Interviewer: The target is a bacterial GIY-YIG domain-containing protein: MGYVYILKDENHQFYIGSTINVENRFKAHLNKQTQTTSRMRDIKLVLKQEYPNIQIARLIERRLKKMKRKDYIEKIIEDGYIKMAY

The starting antibody Fv, numbered sequentially along each chain, is: VH: EVQLLESGGGLVQPGGSLRLSCAASGFDFDYLFDSWVRQAPGKGLEWVSSIEQDDGATYYADSVKGRFTISRDNSKNTLYLQMNSLRAEDTAVYYCAREVFFPSSGIYVMDVWGQGTTVTVSS VL: QAVLTQPASLSASPGASASLTCTLRSGINVGLRAIYWYQQKPGSPPQYLLRYRSESKKQQGSGVPSRFSGSKDASANAGILLISGLQSEDEADYYCMIVGHVGDVFGGGTKLTVL

Computed backbone of the complex, before any changes:
């Protein structure tokens, strides 16, 4: 299994990631062990979505990051689901 | 104010083809998806296909995959649905719909619908 | 098993309230999904009414009266459209919708009769 997840900080900045274990990965973010999110404060896990494998989850992550559309990320969080084919 | 107008419906035999068009006027703006949604006589709404504005990714319901092709001509602000290998169960009113931005909430909603075009597949 | 299940019909009197349910398939948690609601009158396209995720994450469609509201019943795994102060013009078909994996998923619709 693979997962795509989205973090949100107190300044409404988003981080998009993929992993095989969301709990371990989120704990690493909370402990500032990940350079990309080390400057984000009060991070919350706002979306987690399962995919058949990690390769698919990484494809979805890359595609979401390529859009660079904060408004689409906000819609995904509001919907509670990522509509994206693989 | 964006308005959508479908055209291209008609009577066609099983196995035939039609191309539907959806012309948008009043060009707004930020939108996220254009979609086709159909409704068979006396039945509910069924999503058929969508196309994403930014990268042109296409999505199809299982019932039409391989037979229908959605496309968009951005220079004409027109959405198309090419329907091949038509079946009796494809008989419906076909609506186009657009996910438009709501400034008050900051999200996109499928809020703009055309009046529909009727496709009848019958021998 | 249908993804979204709505009762086929519902009747209520003018001035009363109607509560229209939209039950999600087991395996989809209503608490984690935004529920969209549409109204459709005969011969017309659907019209967006409102979206409900939670009390802090909800939206009313343009010109939709405040007597239309959304909620959820977690124990039934259902979204709810509440129409209070029913008027004769509220007689229509009502559809719920959620965002699915590759596309939007509509419920079967509920025909509301006001008499």

Designer: All structures and binding outcomes here are computed predictions, not measurements.

Interviewer: The first round changes heavy-chain Leu32 to Phe and light-chain Leu32 to Ile. What happens?

Designer: The heavy-chain leucine rests against target Tyr72 and Lys75, while the light-chain one grazes target Asp79 and Gly80. The pair is expected to hurt, so the start remains the working design. No reliable pose emerges to show which replacement is responsible.

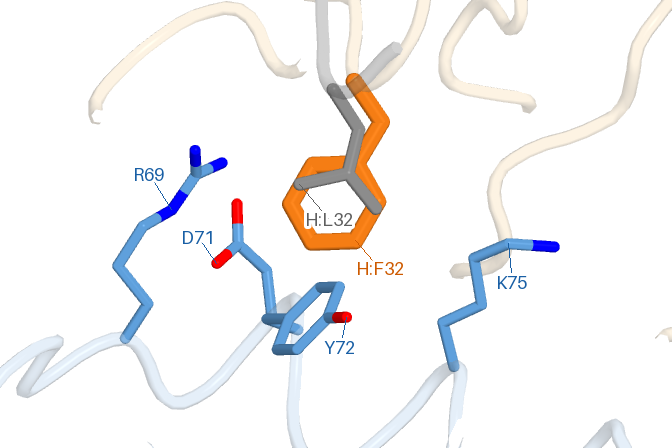
Heavy-chain Leu32 to Phe, with the old side chain gray, the new one orange, and target residues including Tyr72 and Lys75 blue. The close-ups each come from a single predicted structure, whose polar contacts are dashed; the discussion ignores those that don't recur across predictions.

Interviewer: What about heavy-chain Glu52 to Asp with heavy-chain Ile107 to Thr?

Designer: Glu52 only brushes target Met67, as Ile107 does target Glu78. The variant ranks lower and is dropped. Its placement is uncertain, and such faint original contacts don't explain the loss.

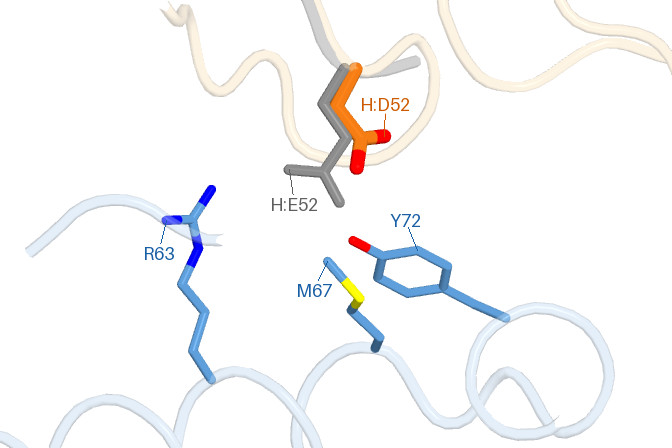
Heavy-chain Glu52 to Asp, overlaid on the earlier pose near target Met67 and Tyr72.

Interviewer: And light-chain Arg51 to Tyr with light-chain Val99 to Trp?

Designer: Arg51, in the framework, forms a salt bridge with target Glu78, and Val99 in CDR-L3 sits against target Asp79 and Lys83. Together the replacements are predicted to be deleterious. No dependable pose results; lost charge pairing or crowding could be the cause.

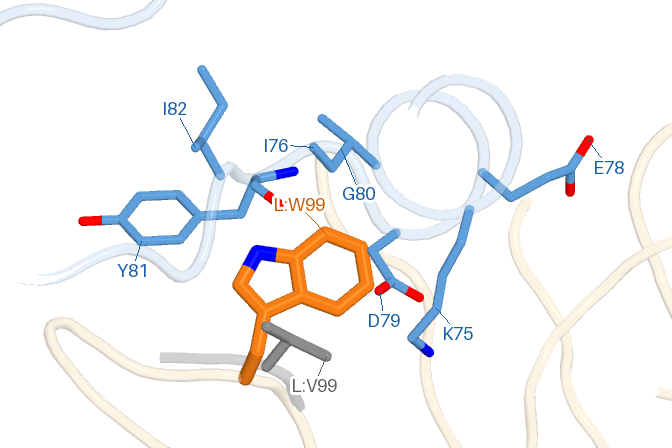
Light-chain Val99 to Trp, overlaid on the earlier pose near target Asp79 and Tyr81.

Interviewer: How do heavy-chain Phe33 to Trp and heavy-chain Asp54 to Val fare?

Designer: Phe33 in CDR-H1 contacts target Tyr72 and Lys83, while Asp54 in CDR-H2 lies against target Arg69 in a salt bridge. The modelled interaction gets stronger, and both replacements enter the working design. Trp33 retains the Lys83 contact, and Val54 touches Arg69 without the bridge. Heavy-chain Asp30 also no longer sits close to target Asp71. Reduced repulsion or better packing may contribute, but neither replacement can be credited alone.

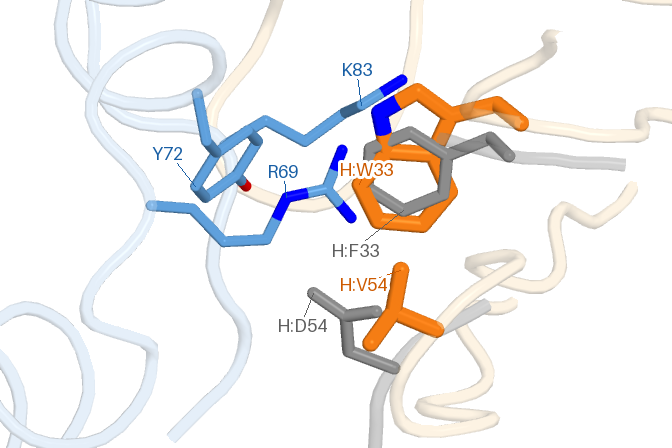
Heavy-chain Phe33 to Trp and Asp54 to Val, with target Arg69, Tyr72 and Lys83.

Interviewer: What comes of heavy-chain Ile107 to Val with light-chain Gly100 to Tyr?

Designer: Ile107 in CDR-H3 now leans on target Glu78, and Gly100 in CDR-L3 skims target Tyr81 and Lys83. This pair ranks far lower and is discarded. There is no trustworthy pose, though a ring replacing glycine might crowd or reshape the loop.

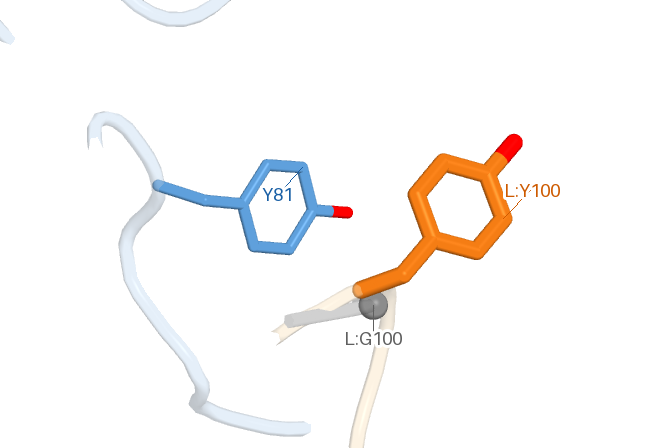
Light-chain Gly100 to Tyr, with target Tyr81.

Interviewer: What does light-chain Val99 to Thr do on its own?

Designer: The valine still contacts target Asp79 and Lys83. Threonine is predicted to be harmful, leaving the pose unresolved. Since the two are similar in size, the position probably prefers a nonpolar surface to a hydroxyl.

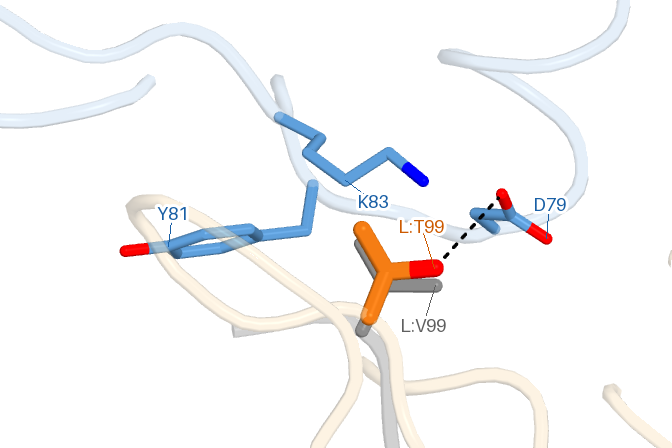
Light-chain Val99 to Thr, with target Asp79, Tyr81 and Lys83.

Interviewer: And heavy-chain Tyr59 to Arg?

Designer: This CDR-H2 tyrosine lies against target Met84 and Ala85. The modelled interaction gets much weaker. Arginine's contacts can't be assigned, but a flexible, charged side chain seems a poor substitute for a ring on that nonpolar patch.

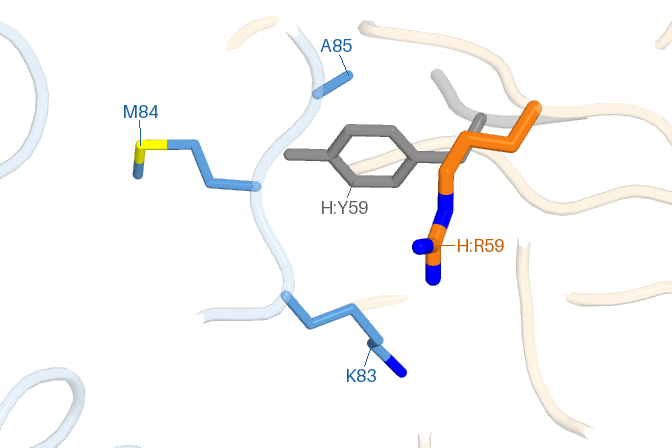
Heavy-chain Tyr59 to Arg, with target Lys83, Met84 and Ala85.

Interviewer: How about light-chain Ala34 to Asn?

Designer: Ala34 in CDR-L1 nestles against target Asp79, and their backbones share a hydrogen bond. The replacement is expected to hurt badly. No clear pose emerges; where backbones approach so closely, a larger side chain may not fit.

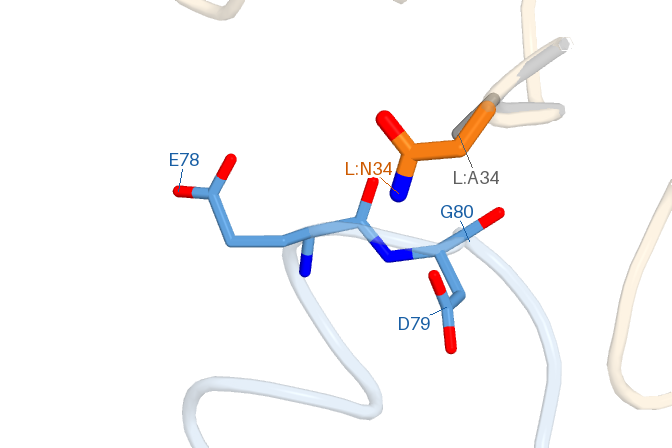
Light-chain Ala34 to Asn, overlaid on the earlier pose near target Glu78, Asp79 and Gly80.

Interviewer: This round takes light-chain Tyr36 to Phe. What follows?

Designer: Tyr36 hydrogen-bonds to target Lys75 and Asp79 and presses against the latter. Phenylalanine ranks lower, with no settled pose. It keeps the ring but lacks the hydroxyl, which suggests those hydrogen bonds matter.

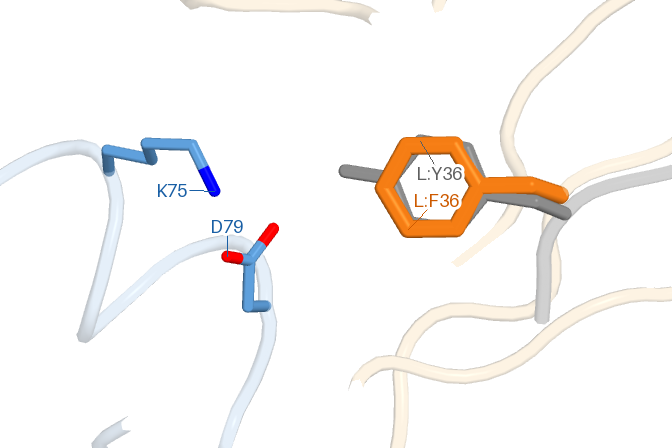
Light-chain Tyr36 to Phe, with target Lys75 and Asp79.

Interviewer: And light-chain Val102 to Tyr?

Designer: Val102 in CDR-L3 touches target Ala85. The change is predicted to be deleterious. Tyrosine finds no stable target contact, and light-chain His101 trades its backbone hydrogen bond with target Met84 for one with target Tyr81. Heavy-chain Tyr59 gains contact with target Lys83 and a hydrogen bond to Met84's backbone, apparently too little compensation.

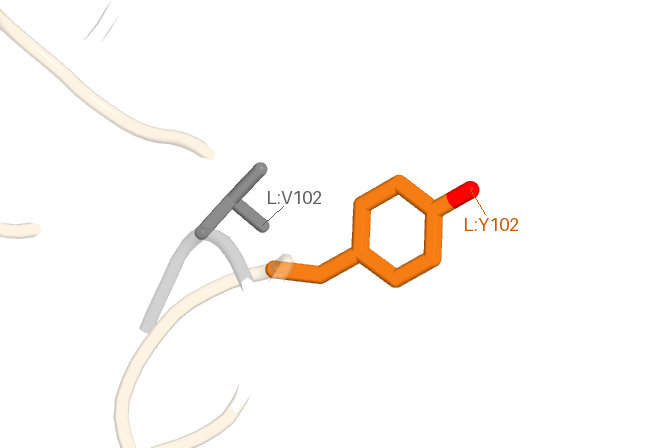
Light-chain Val102 to Tyr, with the old binder overlaid on the new pose.

Interviewer: What about light-chain Tyr36 to Arg?

Designer: The working design still has tyrosine linking target Lys75 and Asp79. With arginine, the modelled interaction gets weaker and the pose is uncertain. It could pair with the aspartate but might repel the lysine, whereas a neutral hydroxyl suits both.

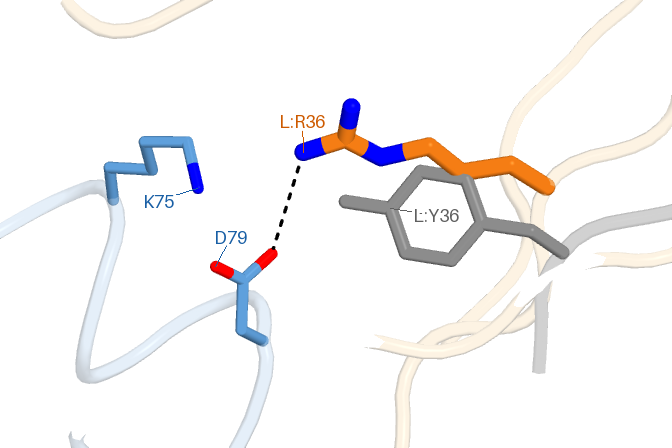
Light-chain Tyr36 to Arg, with target Lys75 and Asp79.

Interviewer: How does light-chain Asp104 to Lys fare?

Designer: Asp104 in CDR-L3 makes a salt bridge with target Lys83. Reversing its charge is predicted to be very harmful. No reliable structure results, but attraction probably turns into repulsion.

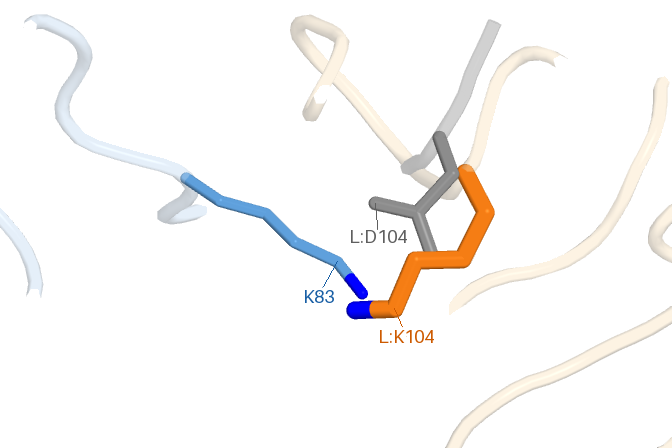
Light-chain Asp104 to Lys, with target Lys83.

Interviewer: And heavy-chain Glu52 to Arg?

Designer: Glu52 in CDR-H2 has only its glancing contact with target Met67. Arginine ranks far higher and joins the working design. It lies against target Tyr72 and hydrogen-bonds to it, while heavy-chain Glu99 gains packing against target Lys75. Arginine's reach and hydrogen-bond donors likely let it engage a tyrosine that the shorter, acidic side chain misses.

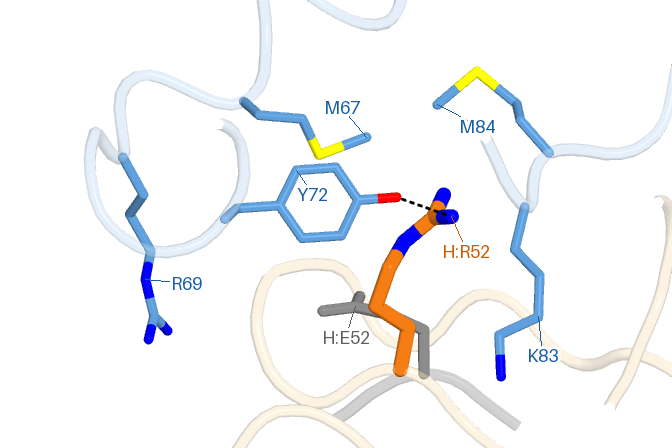
Heavy-chain Glu52 to Arg, with target residues including Met67 and Tyr72.

Interviewer: What happens with heavy-chain Leu32 to Ser and light-chain His101 to Gly?

Designer: Leu32 in CDR-H1 rests on target Tyr72 and Lys75. His101 in CDR-L3 contacts target Ala85 and Tyr86 and bonds backbone to backbone with target Met84. The pair is expected to hurt greatly and is set aside. The new contacts are unknown, but both replacements remove packing surface, so either could be responsible.

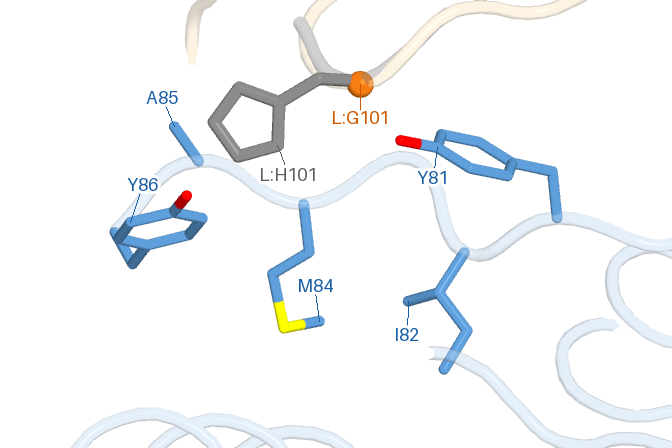
Light-chain His101 to Gly, overlaid on the earlier pose near target Met84, Ala85 and Tyr86.

Interviewer: And heavy-chain Arg52 to Glu with light-chain His101 to Gly?

Designer: Arg52 engages target Tyr72, and His101 holds target Met84 through Tyr86. The modelled interaction gets far weaker. Glu52 has no lasting target contact, and Gly101 makes a backbone hydrogen bond to target Tyr81. Contacts around target Glu78 through Gly80 rearrange, and heavy-chain Glu99 loses its packing against target Lys75. Removing arginine could explain much of the drop, leaving glycine's share unclear.

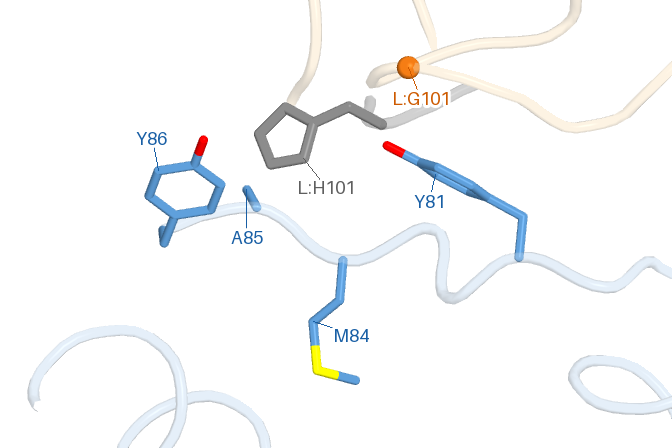
Light-chain His101 to Gly, with target Tyr81, Met84, Ala85 and Tyr86.

Interviewer: What about combining heavy-chain Tyr59 to Arg with light-chain Tyr36 to Arg?

Designer: Tyr59 covers target Met84 and Ala85, now also hydrogen-bonding to the latter's backbone, and Tyr36 bonds to target Lys75 and Asp79. The combination ranks much lower, without a dependable pose. Each replacement is unfavorable alone in earlier rounds, so both probably contribute.

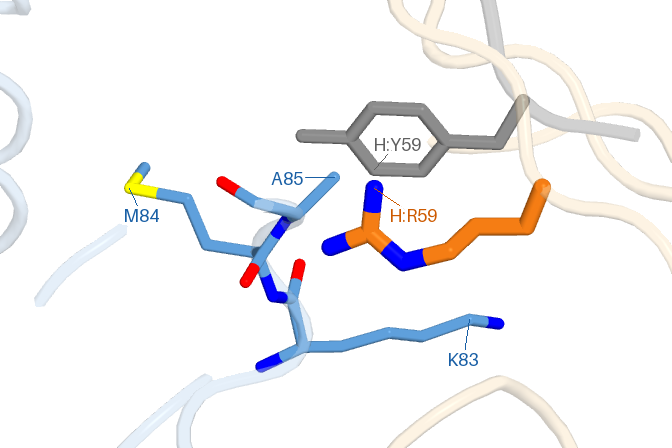
Heavy-chain Tyr59 to Arg, with target Lys83, Met84 and Ala85.

Interviewer: And light-chain Val99 to Phe?

Designer: Val99 remains against target Asp79 and Lys83. Phenylalanine is predicted to be strongly deleterious, and its placement is unresolved. Alongside the threonine and tryptophan rounds, this suggests a tight space suited to a small nonpolar side chain.

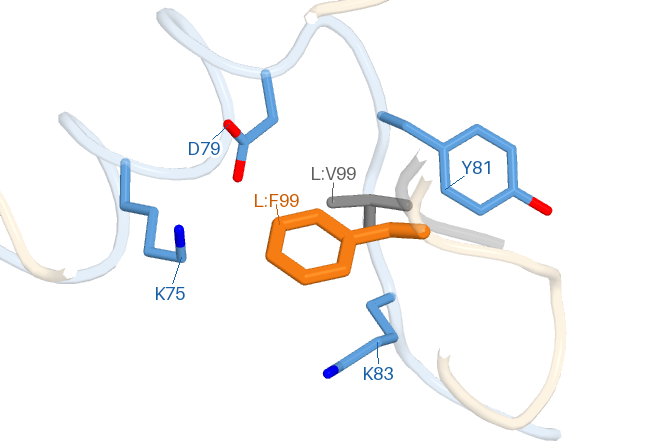
Light-chain Val99 to Phe, with target Lys75, Asp79, Tyr81 and Lys83.

Interviewer: Which design comes out best overall?

Designer: The one carrying Phe33 to Trp, Glu52 to Arg and Asp54 to Val, all heavy-chain replacements. It ranks far higher than the start, and its interface is predicted with moderate confidence.

Its sequence is: VH: EVQLLESGGGLVQPGGSLRLSCAASGFDFDYLWDSWVRQAPGKGLEWVSSIRQVDGATYYADSVKGRFTISRDNSKNTLYLQMNSLRAEDTAVYYCAREVFFPSSGIYVMDVWGQGTTVTVSS VL: QAVLTQPASLSASPGASASLTCTLRSGINVGLRAIYWYQQKPGSPPQYLLRYRSESKKQQGSGVPSRFSGSKDASANAGILLISGLQSEDEADYYCMIVGHVGDVFGGGTKLTVL

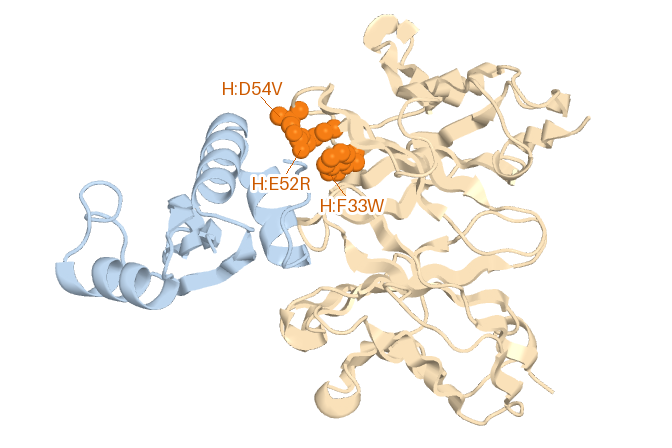
The final complex, with the target pale blue, the binder pale orange, and side chains that differ from the start as orange spheres.

Interviewer: So what does this target want from a binder?

Designer: The predictions favor a long hydrogen-bond donor, arginine, at heavy-chain position 52 to reach target Tyr72. They favor heavy-chain Trp33 and Val54 as a pair, against target Lys83 and Arg69, and the ring of heavy-chain Tyr59 over target Met84 and Ala85. Heavy-chain Leu32, Glu99 and Tyr108 surround target Lys75, though none is tested alone.

On the light-chain side, they favor a small Ala34 beside target Asp79, the hydroxyl of Tyr36 between target Lys75 and Asp79, and a compact, nonpolar Val99 and acidic Asp104 at target Lys83. Light-chain Arg51, paired with target Glu78, and His101, along the target's tail, also look worth keeping, though that evidence comes from paired replacements.

They disfavor added bulk at light-chain positions 34, 99 and 102, and positive charge at heavy-chain position 59 or light-chain positions 36 and 104.